The starting design is a 113-residue nanobody with no settled way of sitting on its target, an acyl carrier protein from Streptomyces. Nothing here is tested at the bench: the structures and all effects on binding are computed predictions.

Target sequence: MSTNLERVRKVLAGHCELPPQGIDAQTSLVALDLDSLTMMEIGFGLEREFRTSVDDDALSDVTTVGDLVRIVESCLSPG

Starting nanobody: QVQLQESGGGLVQPGGSLRLSCAASGTITDDDAMGWYRQAPGKERELVASIRRGGRLNYAESVEGRFTISRDNVKNTLYLQMNSLKPEDTAMYYCRDFYYGSWGQGTQVTVSS

Predicted structure:
């Protein structure tokens, strides 16, 4: 399993406690109880995992794990 | 997981200098983001300095101009050079890897006359 969701989950697991039932694209970031510092740290981890730059402003608008995946995927596309 | 080990802390007089080291068990590259945090007694842990992908550096305002973060990818070691130390810099200093989310065990820095 090497989907972008799985790769995002791996980074999240290093920065917060994940629910025992796991996470999916609909999982709320509010439910993970993440503060702004932790979100910044997750952004840095995502940059390393995906070897791309992640816009800090884009991270301020996310509400679900799927939103994180979409932001990362948009950073991987040329243009 | 990466294992992180801090060292270089100690007791120093105001105006003095210390260099903290954070040895990592794995390979560090220019793609890795890492940082130094500190926690003073009774306070929240705060980010002091970070180095991220592409070598971009960030510092807390309270330490800017006095502290320098750097890394040595041959030695897999992150450094924090601390100059012009003040009593307010007294804290336990922690290294963190932002990819795994790993923390070191901490090294105590005490600035007192």
């Amino acid at each position: 399993m090497s989907t972008n969701l799985e790769r995002v989950r791996k980074v999240l697991a290093g920065h917060c406690e994940l629910p025992p039932q796991g996470i999916d694209a609909q999982t709320s970031l509010v439910a993970l109880d993440l503060d702004s510092l932790t979100m910044m740290e997750i952004g840095f981890g995502l940059e390393r995992e995906f070897r791309t730059s992640v816009d800090d402003d884009a991270l301020s608008d996310v509400t679900t794990v799927g939103d994180l995946v979409r932001i990362v995927e948009s950073c991987l596309s040329p243009g | 997981q990466v294992q992180l080990q801090e060292s270089g802390g100690g007791l120093v007089q105001p105006g003095g200098s210390l260099r903290l080291s954070c040895a990592a068990s794995g390979t560090i590259t220019d793609d890795d983001a890492m940082g130094w945090y500190r926690q003073a007694p009774g306070k929240e842990r705060e980010l002091v300095a970070s180095i991220r992908r592409g070598g971009r550096l960030n510092y807390a305002e309270s330490v800017e101009g006095r502290f320098t973060i750097s890394r040595d990818n041959v030695k897999n070691t992150l450094y924090l050079q601390m100059n012009s130390l003040k009593p307010e810099d007294t804290a336990m200093y922690y290294c963190r890897d932002f990819y795994y989310g790993s923390w070191g065990q901490g090294t105590q820095v005490t600035v007192s006359s």

Residues are numbered sequentially along each chain, not by an antibody scheme. Every mutation is in the nanobody, and each variant is compared with the reference, the best design so far.

Problem: Up, down or flat: predicted binding after D to Y at position 31, A to N at 33 and R to T at 96?

Solution: Down. These CDR1 and CDR3 mutations leave the nanobody without a reliable placement, so no contacts explain the drop.

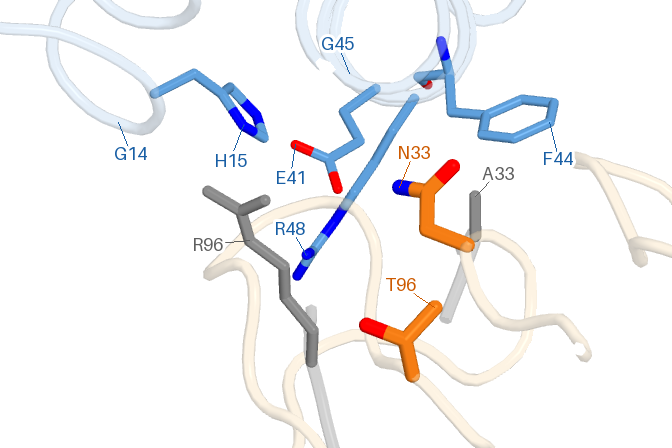
Mutations A to N at 33 and R to T at 96 (old side chains gray, new orange), with target H15, E41 and F44 (blue). In every panel, a dashed line is a polar contact in that particular model; the discussion ignores those that don't recur across predictions.

Problem: True or false: G to D at position 55 is predicted to favor binding.

Solution: False; it looks about the same. The new CDR2 aspartate finds no lasting partner on the target, and the start remains the reference.

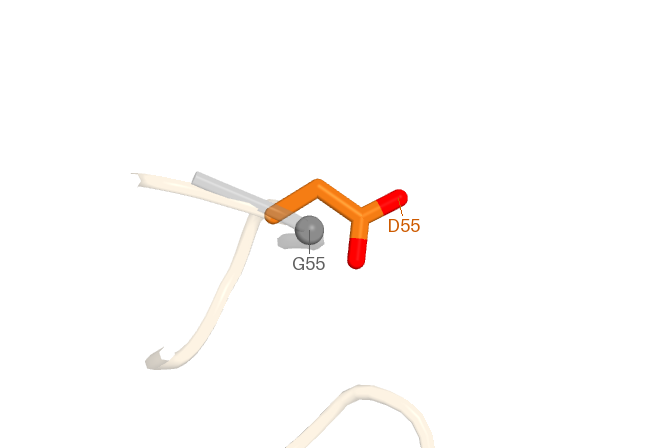
G to D at 55, with no target residue in range.

Problem: Is the variant with D to T at position 31 predicted to bind worse?

Solution: Yes. CDR1 loses a negative charge, but with neither design clearly docked, the cause is uncertain.

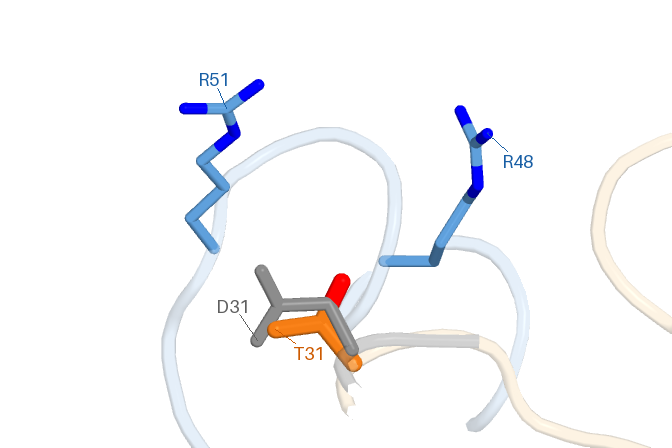
D to T at 31, near target R48 and R51.

Problem: Are D to W at position 31, D to Q at 32 and R to H at 96 together favorable or unfavorable for modelled binding?

Solution: Unfavorable. Neighboring CDR1 acids go along with the CDR3 arginine, and the unresolved placement cannot show which loss matters.

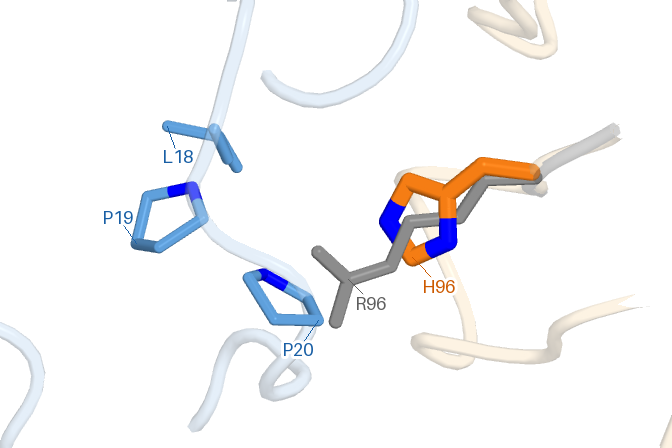
R to H at 96 near target L18, P19 and P20, with the old binder overlaid on the new pose.

Problem: Would R to Y at position 52, R to G at 53 and G to S at 101 tighten or loosen the predicted grip?

Solution: Loosen it. CDR2 sheds positive charge, though there are no trustworthy contacts to confirm that as the reason.

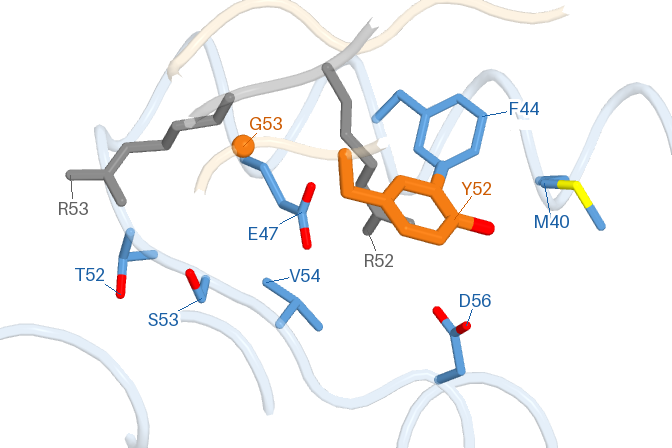
R to Y at 52 and R to G at 53, near target F44, E47 and D56.

Problem: Would R to K at position 96, Y to V at 99 and Y to H at 100 hurt the modelled grip?

Solution: Yes, they weaken it. CDR3 keeps its positive charge but loses its tyrosines. Docking stays uncertain, and the start is still the reference.

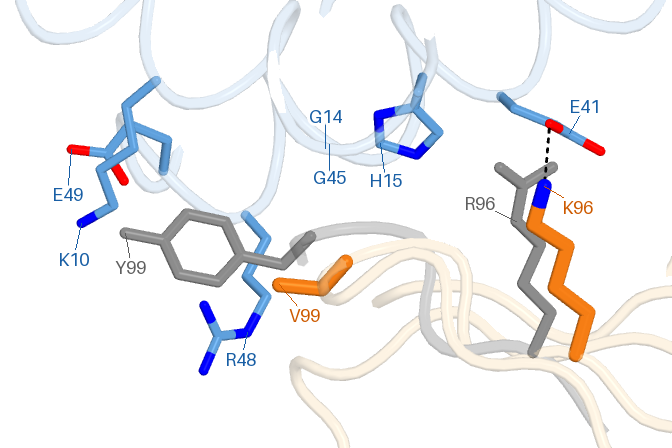
Y to V at 99 and R to K at 96, near target K10, E41 and E49.

Problem: Up, down or flat: predicted binding after F to Y at position 98?

Solution: Far up, and this becomes the reference. The nanobody now has a defined pose, with Y98 in CDR3 lying against target H15, E41 and F44 and making a backbone hydrogen bond to H15. Tyrosine adds only a hydroxyl, which may suit this partly polar patch, but the contacts do not explain so large a gain.

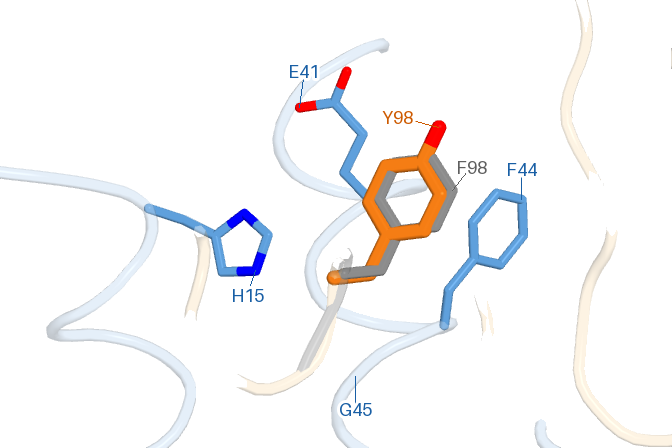
F to Y at 98, near target H15, E41 and F44.

Problem: True or false: Y to W at position 100 is expected to favor binding.

Solution: False; it changes little, and the reference stands. Either ring merely grazes target G14, so the extra bulk apparently goes unused.

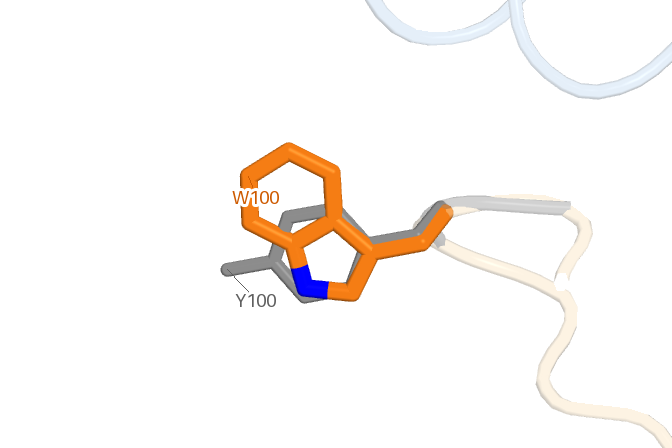
Y to W at 100, with no target residue close enough to draw.

Problem: Is the variant with R to F at position 96 predicted to bind worse?

Solution: No, better, and it becomes the reference. The arginine forms a salt bridge with target E41 and a hydrogen bond to the backbone of target G14. Phenylalanine trades these for packing against target H15 and E41, while binder Y99 loses its packing against target K10. Burying a charge means stripping away its water, so a nonpolar ring may be the better bargain here.

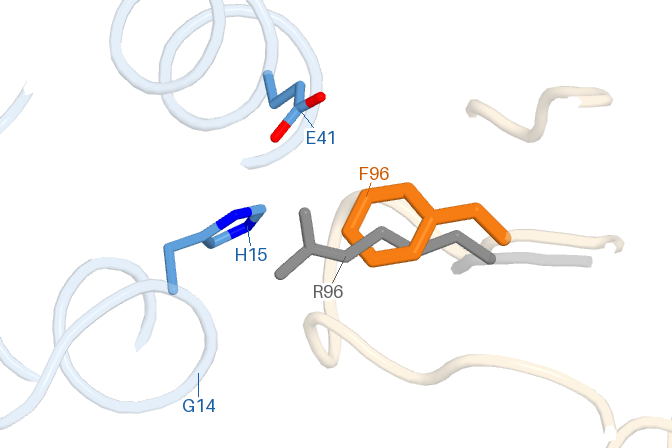
R to F at 96, near target G14, H15 and E41.

Problem: Are M to L at position 34, S to P at 50 and Y to W at 100 together favorable or unfavorable for computed binding?

Solution: Favorable, and all three carry forward. Serine at 50 only brushes target F44, whereas proline's nonpolar ring rests against it. Binder Y99 also regains its packing with target K10. Position 34 has no steady contact either way, and position 100 still skims target G14 but no longer R48. Proline is a plausible contributor, though no variant isolates it.

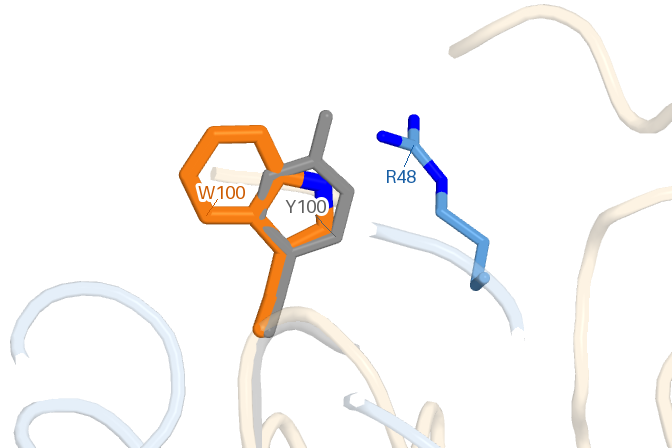
Y to W at 100, near target R48.

Problem: Would Y to E at position 98 tighten or loosen the predicted grip?

Solution: Loosen it greatly, leaving no dependable pose. The ring that lies against target E41 and F44 is gone, and its acidic replacement probably repels E41.

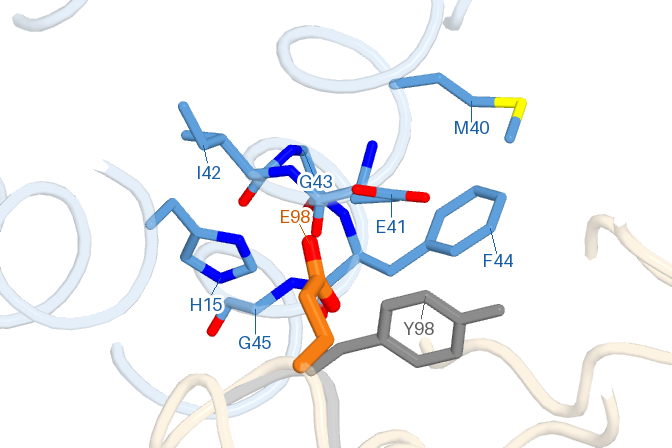
Y to E at 98, overlaid on the earlier pose near target H15, E41 and F44.

Problem: Would G to D at position 55, F to R at 96 and Y to F at 98 hurt the modelled grip?

Solution: Yes, severely. Binder D55 makes no lasting contact, F98 keeps the tyrosine's contacts, and L47 gains packing against target L37. Binder R96 swaps ring packing for hydrogen bonds to target G14 and H15 and a salt bridge to E41. These contacts hardly explain the fall, but it fits the reversal of two mutations that each helped alone.

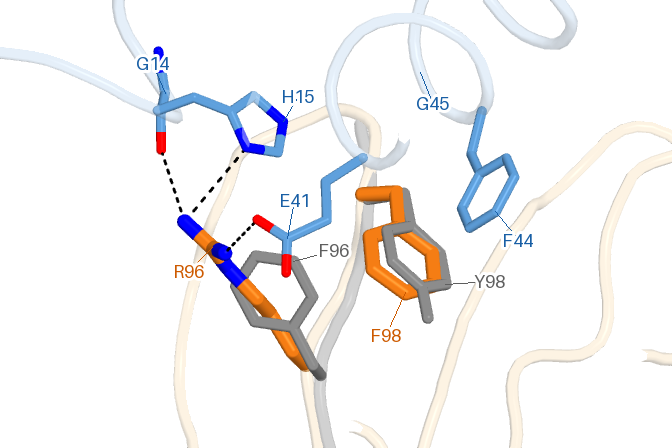
Y to F at 98 and F to R at 96, near target H15, E41 and F44.

Problem: Up, down or flat: predicted binding after D to S at position 31, P to G at 50 and Y to P at 99?

Solution: Far down, with no clear placement left. In the reference, binder D31 forms a salt bridge with target R51, P50 meets target F44, and Y99 hydrogen-bonds to target K10 and E49. All three side chains change together, so the blame cannot be divided.

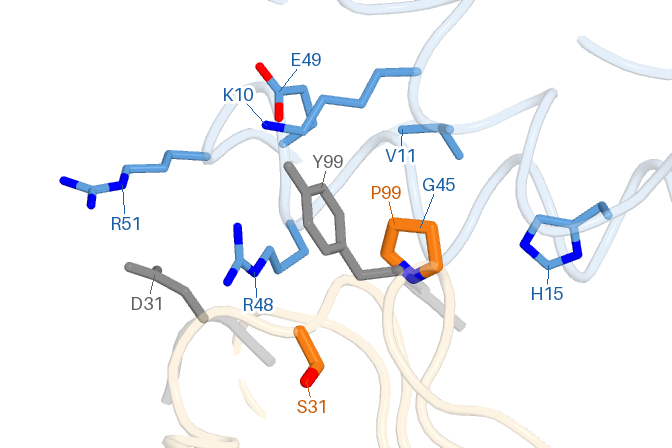
Y to P at 99 and D to S at 31, overlaid on the earlier pose near target K10, E49 and R51.

Problem: True or false: Y to D at position 98 is predicted to favor binding.

Solution: False; it strongly disfavors it, and the pose becomes uncertain. Like glutamate, aspartate probably fails by removing the ring from target F44 and putting negative charge beside target E41.

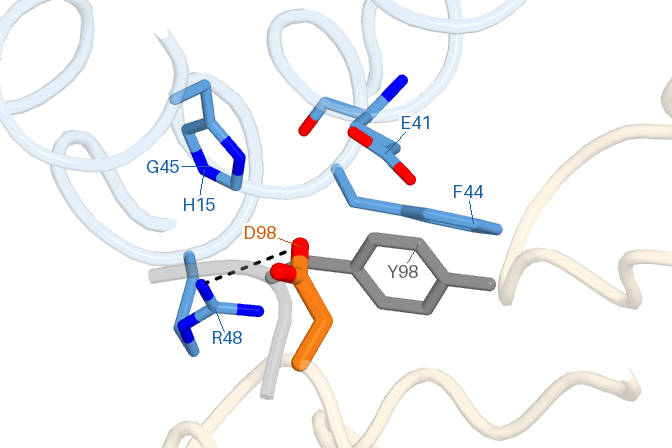
Y to D at 98, near target H15, E41 and F44.

Problem: Is the variant with N to D at position 58 expected to bind worse?

Solution: No, it is roughly equivalent, and the reference stays. Neither the amide nor the acid at this CDR2 position engages the target steadily.

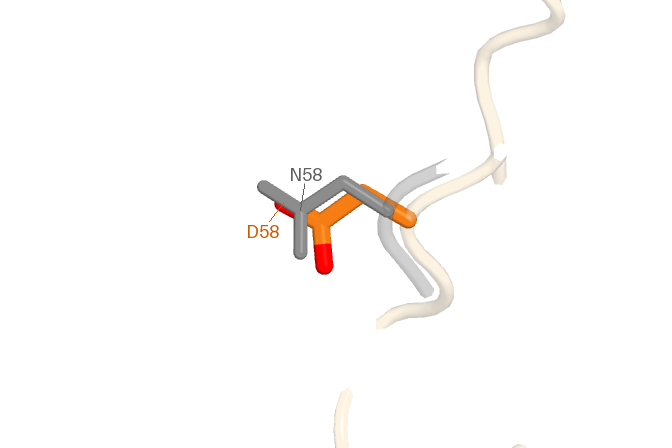
N to D at 58, with no target residue in range.

Problem: Is Y to L at position 99 favorable or unfavorable for modelled binding?

Solution: Very unfavorable, and the defined pose is lost. The tyrosine nestles against target K10, V11, R48 and E49, hydrogen-bonding to K10 and E49. Leucine is hydrophobic too, but lacks the reach, flat ring and hydroxyl that this charged surface seems to need.

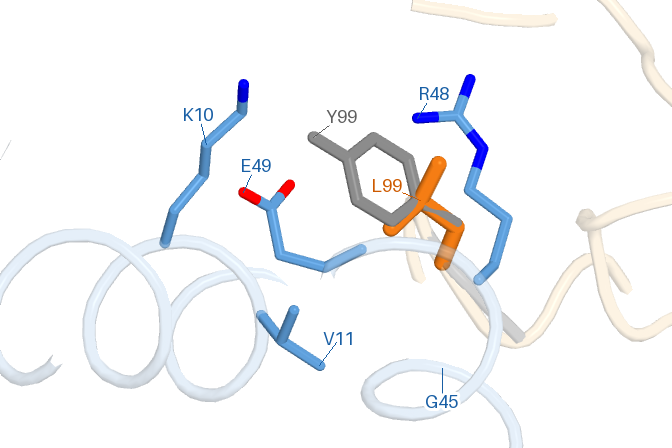
Y to L at 99, overlaid on the earlier pose near target K10, V11, R48 and E49.

The best design overall carries M to L at position 34, S to P at 50, R to F at 96, F to Y at 98 and Y to W at 100. It has a confidently modelled interface and is predicted to bind far better than the start.

Final nanobody: QVQLQESGGGLVQPGGSLRLSCAASGTITDDDALGWYRQAPGKERELVAPIRRGGRLNYAESVEGRFTISRDNVKNTLYLQMNSLKPEDTAMYYCFDYYWGSWGQGTQVTVSS

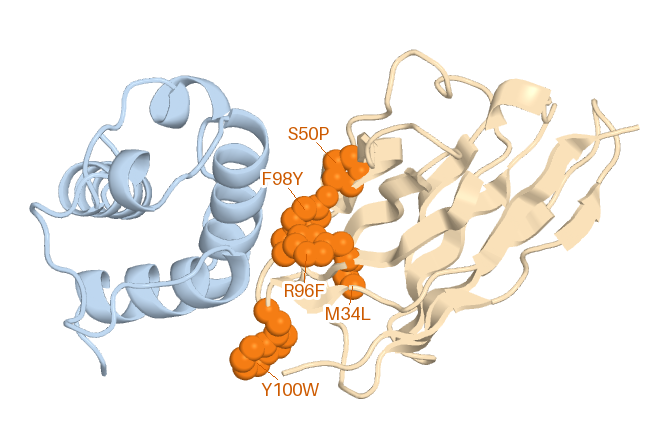
The final complex, target pale blue and binder pale orange, with side chains that differ from the start as orange spheres.

On this mostly helical site, the predictions favor an aromatic CDR3: phenylalanine at 96 against target H15 and E41, tyrosine at 98 against target E41 and F44, and tyrosine at 99 reaching target K10 and E49. Compact binder residues A33 and P50 also cover target F44. From the framework, Y37 hydrogen-bonds to target E41 and L47 leans on target M40.

Around that core, the modelled interface pairs opposite charges. Binder D31 and D32 meet target R51 and R48 respectively. Binder R52 bridges to target E47 and D56, R56 also pairs with target E47, and R53 hydrogen-bonds to the backbone of target R51.

The single swaps tried at binder positions 55, 58 and 100 matter little. The predictions argue against an acid or a return to phenylalanine at 98, leucine at 99, threonine at 31, and arginine at 96, however attractive its salt bridge looks.